# Nanobody substitutions against ribonuclease VapC

The target is ribonuclease VapC from an unclassified Candidatus Bathyarchaeota archaeon.

Target sequence: MNQQTMILDSNVLIKLIVNEPNSEKARRRIREVIEENFSLYTIDIALAESLNALWKHVKLHRDLQKREAESAAKDLKELYDSLNVITTRELLDEAVETALTWDITVYDSLYVAAAKKLRATLYTADQKLYNVSKKIVSSELLT

Starting nanobody, numbered sequentially along the chain: DVQLQASGGGSVQAGGSLRLSCVASQNGAFNFRSGWYRQVPGSQRERVALIALLIAVYAGSVEGRFTISRDNAKNSIYLQMNNLKPEDSAVYYCRAERDRAYWGQGTQVTVSS

The two are predicted to dock like this:
């Protein structure tokens, strides 16, 4: 009953496996929550979103080589396997209502829905998502 | 059901090093929060090092001297202990968290002055 729960979005996940702005801050916060025995979750689509972020690093930002992205993808699989995962199907009704009510994407609303279902804190690096989610669920912004 | 086998303990002089190993009977046993704890007689088991989400966390008393690592291909976690001190003497237990906590049988570390 004393265990706290945190939902990590894909923007936080990618910062743990590649160096981006605020990656060290993300690692420091995650060290704290591990030490505090948080239950750590994400949603099923976070894996795909994070893979697409790696693709962008190679093809759009051009700050990551193909071999480095392949190595990061292996780390991402290990990271995802270390998290409890809630599926889109489990979150469907709440996510649809949230997306339509708050005028955010279904992808973003799934994170909010997961935080709501688990009475968890949503940890995000996305300012736009945070500005909406803080009105609905406990939310923490990586800055 | 997961069985953990700890090894690598022993006796060493202060300033020495030891490497502990823990191998699991089941694949993926160390995917979640895993680590090393230690216990001296009459005290509660205390956290030494944890690894989760590709991140290591250490007790303040061992930070900079101990390093935890994981090798999923070998179903193992390790604790490299450098610059050992007499106060590090304890039974060291590995732990894996899955549906519940699983513990190794312990391995004794004794550090002489």
């Amino acid at each position: 009953m004393n265990q706290q729960t945190m939902i990590l979005d894909s923007n936080v996940l990618i910062k743990l496996i590649v160096n981006e702005p605020n990656s060290e801050k993300a690692r420091r916060r995650i060290r704290e929550v591990i030490e505090e025995n948080f239950s750590l979750y994400t949603i099923d689509i976070a894996l795909a979103e994070s893979l697409n972020a790696l693709w962008k690093h190679v093809k759009l930002h051009r700050d990551l080589q193909k071999r480095e992205a392949e190595s990061a993808a292996k780390d991402l699989k290990e990271l995802y396997d270390s998290l409890n995962v809630i599926t889109t199907r489990e979150l469907l009704d709440e996510a649809v209502e949230t997306a339509l009510t708050w005028d955010i994407t279904v992808y973003d609303s799934l994170y909010v829905a997961a935080a709501k279902k688990l009475r968890a804190t949503l940890y995000t690096a996305d300012q736009k998502l945070y500005n909406v989610s803080k009105k609905i669920v406990s939310s923490e912004l990586l800055t | 059901d997961v069985q953990l086998q700890a090894s690598g303990g022993g006796s060493v002089q202060a300033g020495g090093s030891l490497r502990l190993s823990c191998v699991a009977s089941q694949n993926g046993a160390f995917n979640f929060r895993s680590g090393w704890y230690r216990q001296v007689p009459g005290s509660q088991r205390e956290r030494v090092a944890l690894i989760a989400l590709l991140i290591a966390v250490y007790a303040g008393s061992v930070e900079g001297r101990f390093t935890i690592s994981r090798d999923n291909a070998k179903n193992s976690i390790y604790l490299q202990m450098n610059n050992l001190k007499p106060e590090d003497s304890a039974v060291y237990y590995c732990r894996a968290e899955r549906d519940r906590a699983y513990w190794g049988q312990g391995t004794q570390v004794t550090v002489s002055s």

Every structure and binding outcome here comes from computation rather than experiment.

## 1. Arg33Val and Ile55Val

Does the Arg33Val/Ile55Val variant exceed, match or fall short of its parent, the starting nanobody, in predicted binding?

It falls far short, with no reliable pose. In the parent, Arg33 of CDR1 hydrogen-bonds to target Asn37 and the Phe38 backbone, while Ile55 of CDR2 rests against target Arg27, Ile30, Arg31 and Ile34. Valine cannot make those side-chain hydrogen bonds and is shorter than isoleucine, so either substitution could be responsible.

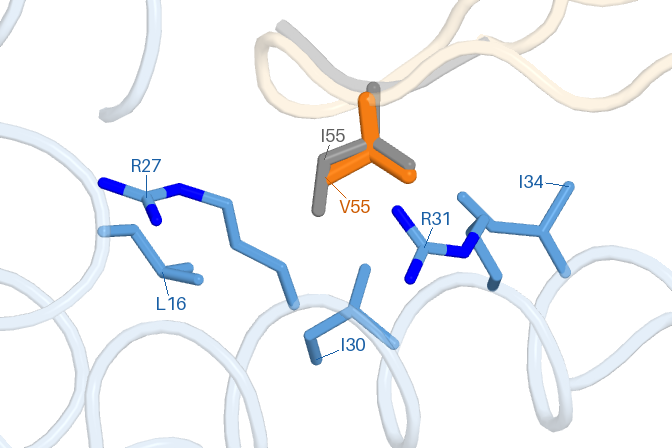
Ile55Val near target Arg27, Ile30, Arg31 and Ile34, with the old side chain gray, the new one orange and target residues blue. Dashes in these pictures mark polar contacts in a single prediction; a bond that most other predictions lack is treated as absent in the text.

## 2. Val57Ile and Arg100Thr

Does Val57Ile with Arg100Thr weaken predicted binding?

Yes, it does. Ile57 in CDR2 meets the same target residues as valine: Arg31, Ile34 and Glu35. Position 100 in CDR3 makes no lasting contact either way. Elsewhere, the binder gains contacts with target Ile34, but Phe32 leaves target Leu83 and framework Arg47 loses its salt bridge to target Glu35. Those losses may explain the decline.

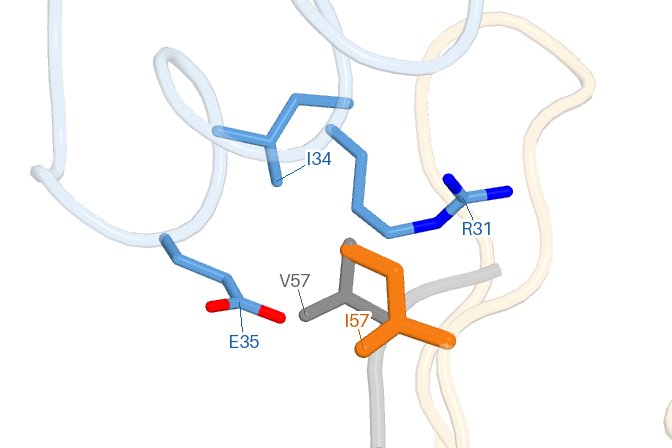
Val57Ile beside target Arg31, Ile34 and Glu35.

## 3. Leu54Phe and Val57Tyr

Is Leu54Phe with Val57Tyr likely to hurt the interaction?

Yes, it is predicted to hurt badly, leaving the binder's placement uncertain. The parent's Leu54, in CDR2, lies against target Asp75 and Glu78, and Val57 against the helix bearing Arg31. Both become larger aromatics. Crowding is plausible, but cannot be assigned to either site.

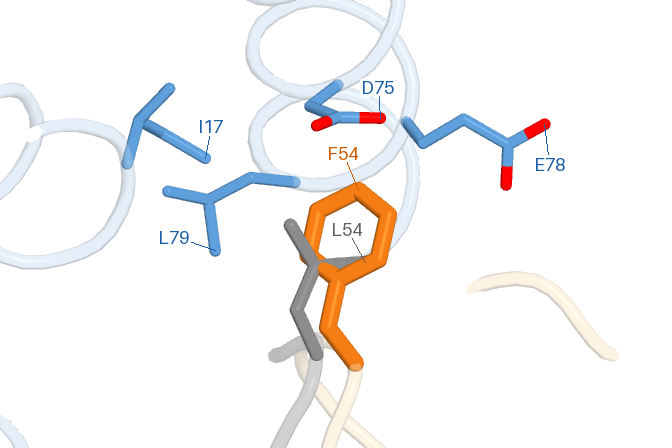
Leu54Phe near target Ile17, Asp75, Glu78 and Leu79.

## 4. Leu54Gly and Val57Ser

How does the Leu54Gly/Val57Ser variant compare with the parent in modelled binding?

It falls short. Gly54 has no side chain to reach target Asp75 and Glu78. Ser57 hydrogen-bonds to target Glu35 but gives up Ile34. The binder's Ala56 backbone gains a hydrogen bond to target Arg31, while Leu53 leaves target Ile30 and framework Arg70 loses its salt bridge to target Glu78. The new hydrogen bonds apparently do not repay these losses.

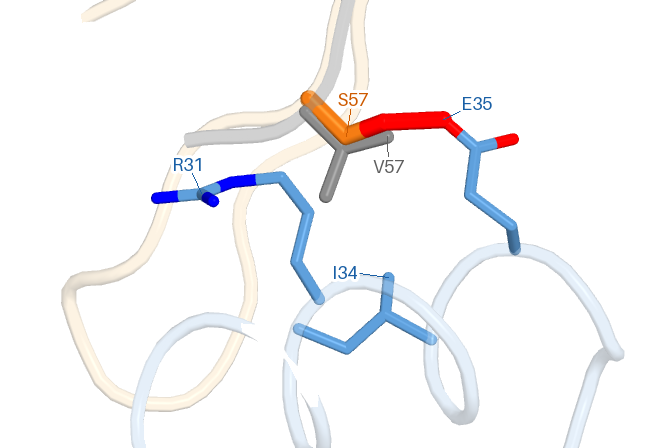
Val57Ser beside target Arg31, Ile34 and Glu35.

## 5. Leu53Tyr and Ile55Thr

Do Leu53Tyr and Ile55Thr weaken the computed binding?

Yes, greatly, and no dependable complex emerges. Leu53 of CDR2 occupies a largely hydrophobic patch formed by target Ile30, Leu40, Leu79, Ser82 and Leu83. Tyrosine may be too bulky there, and threonine puts a hydroxyl where Ile55 offered hydrocarbon to target Ile30 and Ile34.

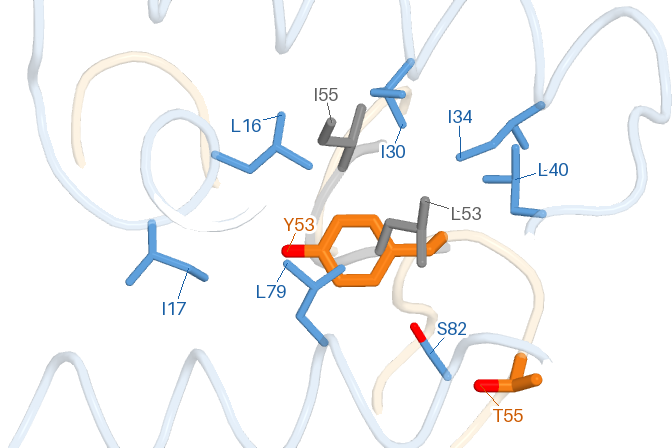
Leu53Tyr and Ile55Thr near target Ile30, Ile34, Leu40, Leu79 and Ser82.

## 6. Phe32His and Val57Glu

Should we expect Phe32His with Val57Glu to harm the interaction?

Yes, predicted binding drops sharply and the pose is unresolved. Phe32 of CDR1 covers target Ser82 and Leu83, where histidine would be smaller and more polar. Glu57 would bring a negative charge close to target Glu35 and hydrophobic Ile34. Either mismatch could contribute.

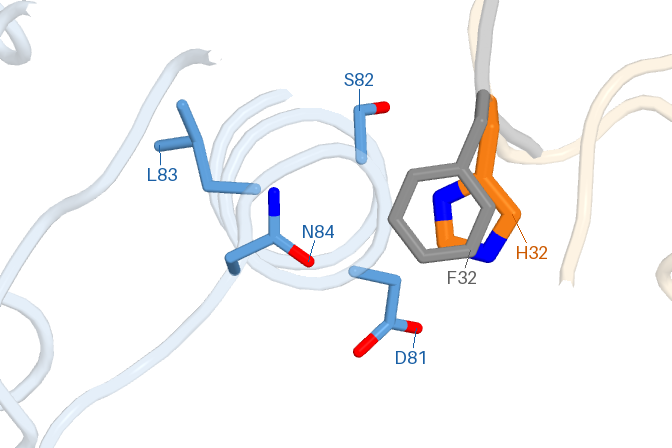
Phe32His near target Ser82, Leu83 and Asn84, with the variant laid onto the parent's pose.

## 7. Leu50Phe and Ile55Val

Does the Leu50Phe/Ile55Val variant keep, surpass or fall below the parent's predicted binding?

It falls far below, without a trustworthy pose. Leu50 of CDR2 touches target Ile34, where a ring may not fit, and valine trims Ile55's surface against the same helix. Ile55Val also appears in variant 1, which makes it a suspect, though neither variant isolates it.

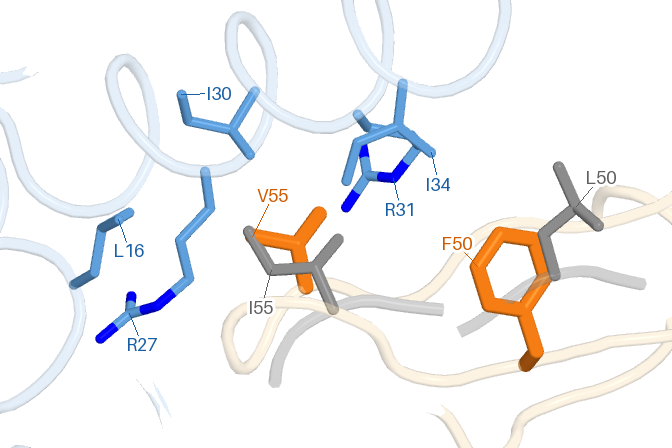
Ile55Val and Leu50Phe near target Arg27, Ile30, Arg31 and Ile34.

## 8. Phe32Leu and Ala56Met

Does Phe32Leu with Ala56Met reduce predicted binding?

Yes, by a wide margin, and the binder cannot be placed with confidence. Leucine keeps position 32 hydrophobic but removes the flat ring facing target Ser82 and Leu83. Ala56 in CDR2 only grazes target Arg31, and methionine needs much more room. Lost ring contact and added bulk are both possible causes.

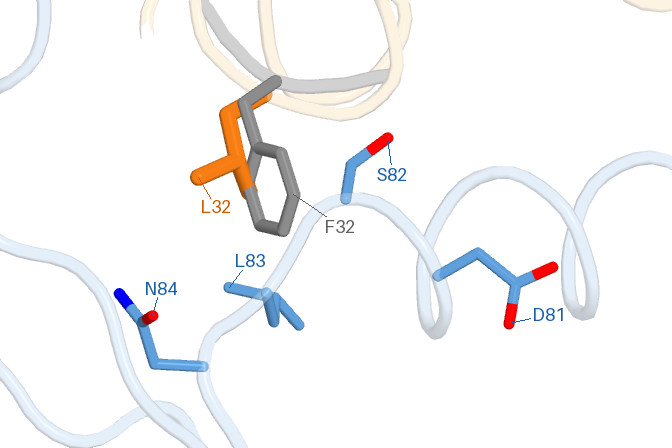
Phe32Leu near target Asp81, Ser82, Leu83 and Asn84.

## 9. Leu53Glu and Leu54Trp

Are Leu53Glu and Leu54Trp likely to damage the interaction?

Yes, the predicted damage is severe, with no credible pose. Glu53 would place a carboxylate among target Ile30, Leu40, Leu79 and Leu83, and burying an unpaired charge is usually costly. Tryptophan may also overfill Leu54's space beside target Asp75 and Glu78.

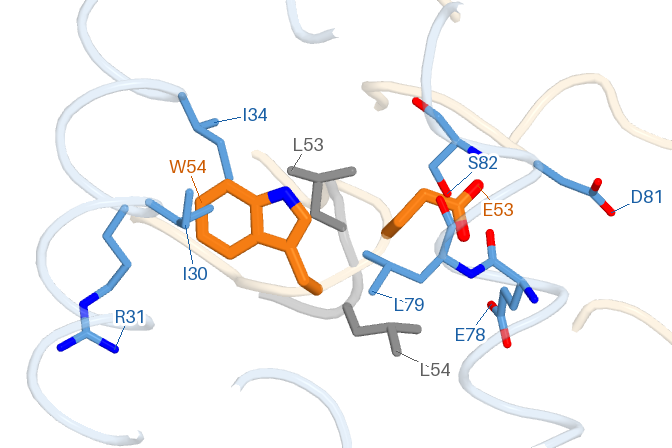
Leu53Glu and Leu54Trp near target Ile30, Ile34, Glu78, Leu79 and Ser82, with the variant laid onto the parent's pose.

## 10. Ala52Tyr and Val57Phe

Where does the Ala52Tyr/Val57Phe variant stand against the parent in predicted binding?

It exceeds it and becomes the new parent. In CDR2, Ala52 touches only target Ile34. Tyrosine keeps that contact and reaches target Ser82, hydrogen-bonding to its backbone. Phe57 sets a broader side chain against valine's partners, target Arg31, Ile34 and Glu35.

Elsewhere, the binder's Arg33 trades its hydrogen bond with target Asn37 for one to the Ile34 backbone, Leu53 reaches target Ile34, and the Ala56 backbone bonds to target Arg31. Phe32 loses target Leu83, and Leu50 eases away from Ile34. The rings probably fill the interface better, though their contributions cannot be separated.

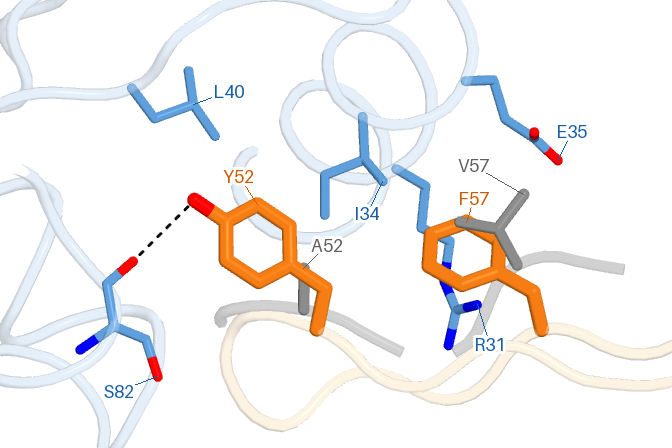
Val57Phe and Ala52Tyr beside target Arg31, Ile34, Glu35, Leu40 and Ser82.

## 11. Arg33Ser and Leu54Pro

Do Arg33Ser and Leu54Pro weaken modelled binding?

Yes, drastically, and the pose becomes unreliable. Serine is probably too short to replace Arg33's hydrogen bonds to the target backbone at Ile34 and Phe38. Proline may both distort CDR2 and surrender Leu54's contacts with target Asp75, Glu78 and Leu79.

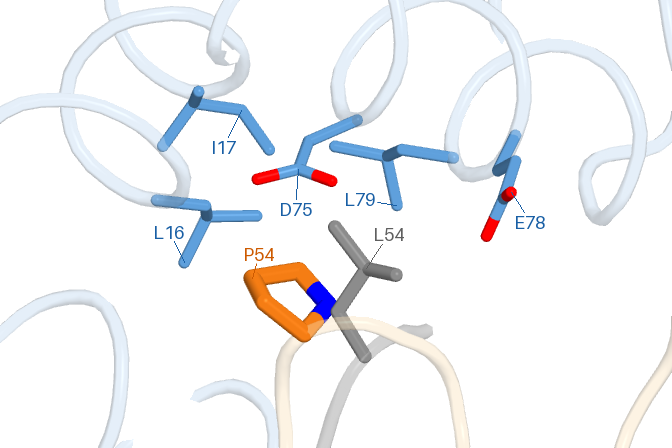
Leu54Pro near target Asp75, Glu78 and Leu79.

## 12. Leu50Met and Arg98Lys

Is Leu50Met with Arg98Lys likely to hurt the interaction?

No, it is predicted to help, and both substitutions carry forward. Met50, like the leucine it replaces, just brushes target Ile34. Position 98 in CDR3 stays positively charged and has no persistent target contact. The contacts do not explain the gain.

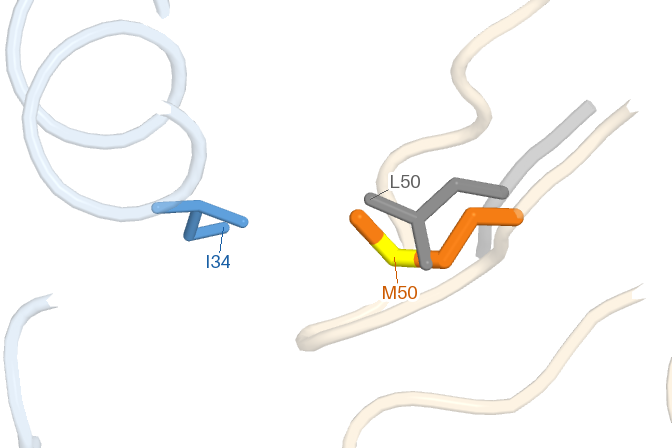
Leu50Met beside target Ile34.

## 13. Tyr52Ala and Phe57Ile

Does the Tyr52Ala/Phe57Ile variant match, beat or trail the parent in predicted binding?

It trails far behind. Ala52 keeps target Ile34 but loses tyrosine's contacts with Leu40 and Ser82, including the backbone hydrogen bond. Ile57 retains phenylalanine's partners with a smaller surface. Binder Leu53 and Leu54 gain target Ile30 and Glu78, respectively, but the binder's Asn31 loses its backbone hydrogen bond to target Ser82, and Arg47 its salt bridge to target Glu35. This supports the value of the aromatic pair without showing which ring matters more.

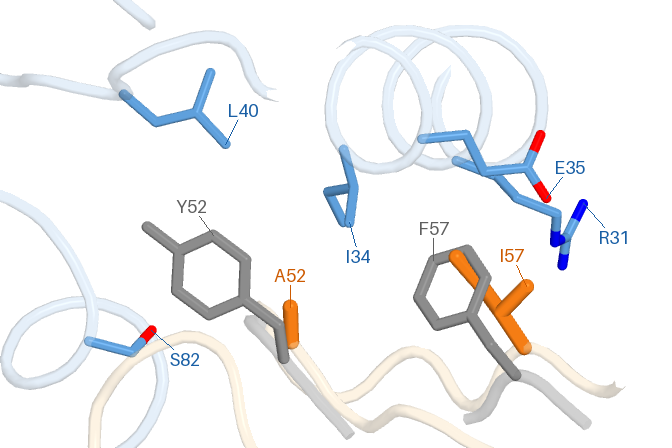
Phe57Ile and Tyr52Ala beside target Arg31, Ile34, Glu35, Leu40 and Ser82.

## 14. Phe32Glu and Leu54Gly

Does Phe32Glu with Leu54Gly weaken predicted binding?

Yes, heavily, leaving no convincing pose. In this parent, Phe32 lies against target Ser82, Leu83 and Asn84, and Leu54 against target Asp75. Glutamate replaces a nonpolar ring with a charge, while glycine removes a side chain and loosens the loop. Both plausibly cost packing.

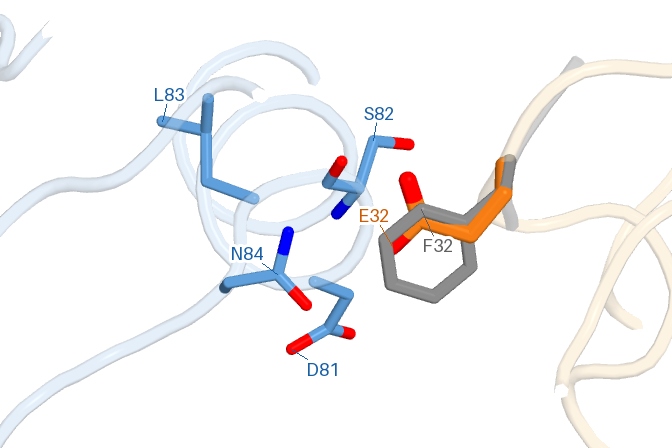
Phe32Glu near target Ser82, Leu83 and Asn84, with the variant laid onto the parent's pose.

## 15. Glu97Gln and Arg100Val

Would Glu97Gln with Arg100Val be expected to harm the interaction?

No, predicted binding improves, and both are kept. Neither CDR3 position holds a contact with the target before or after. The pair removes opposite charges and might alter the loop's conformation, but the interface offers no direct explanation.

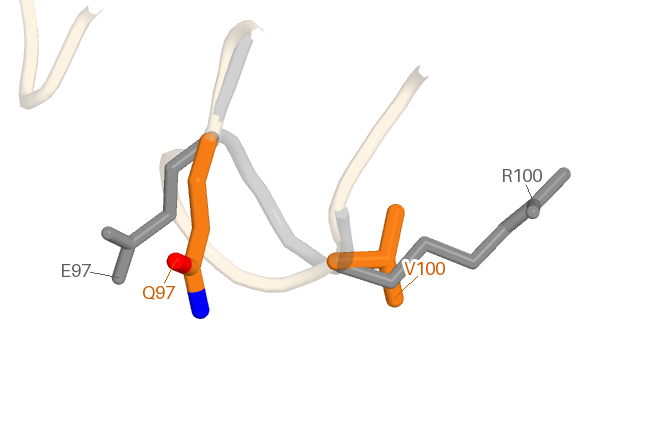
Glu97Gln and Arg100Val, with no target residue close enough to be drawn.

## The final design

Variant 15 is the best overall, with a confidently modelled interface and far better predicted binding than the start. It carries Leu50Met, Ala52Tyr, Val57Phe, Glu97Gln, Arg98Lys and Arg100Val.

Final sequence: DVQLQASGGGSVQAGGSLRLSCVASQNGAFNFRSGWYRQVPGSQRERVAMIYLLIAFYAGSVEGRFTISRDNAKNSIYLQMNNLKPEDSAVYYCRAQKDVAYWGQGTQVTVSS

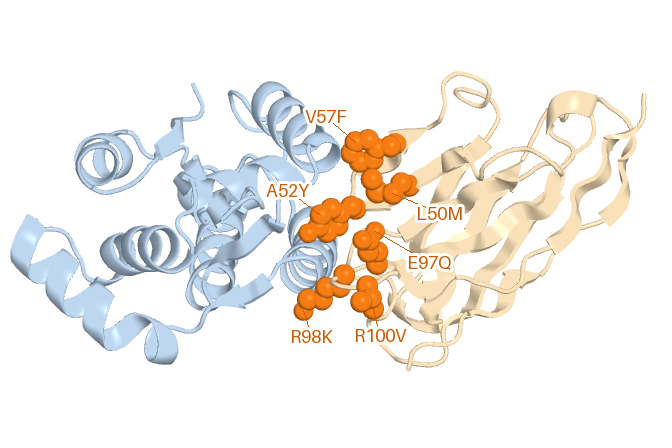
The whole final complex, with the target pale blue, the binder pale orange and side chains that differ from the start as orange spheres.

## What this target wants

The predictions favor a hydrophobic CDR2 spanning the target helices that bear Ile34 and Leu79. Leu53 sits among target Ile34, Leu40, Leu79, Ser82 and Leu83, flanked by Leu54 against target Asp75 and Leu79, and Ile55 against target Ile30. Aromatics are favored together at binder positions 52 and 57: tyrosine to reach the target's Ser82 backbone, and phenylalanine to cover target Arg31, Ile34 and Glu35.

In CDR1, the models favor the Phe32 ring against target Ser82 and Leu83, and the long hydrogen-bond donor Arg33 reaching the target backbone at Ile34 and Phe38. The binder's Asn31 adds hydrogen bonds to target Asp81 and Ser82, and its Ala56 backbone bonds to target Arg31. Framework Arg47 and Arg70 supply positive partners for target Glu35 and Glu78. CDR3 changes accompany predicted gains without steady contact.

Because all substitutions come in pairs, cautions about single positions remain inferences. The predictions argue against replacing binder Phe32 or Leu53, shortening Arg33 or Ile55, putting glycine, proline or an aromatic at 54, making 57 small and polar or acidic, and removing the rings at 52 and 57 together.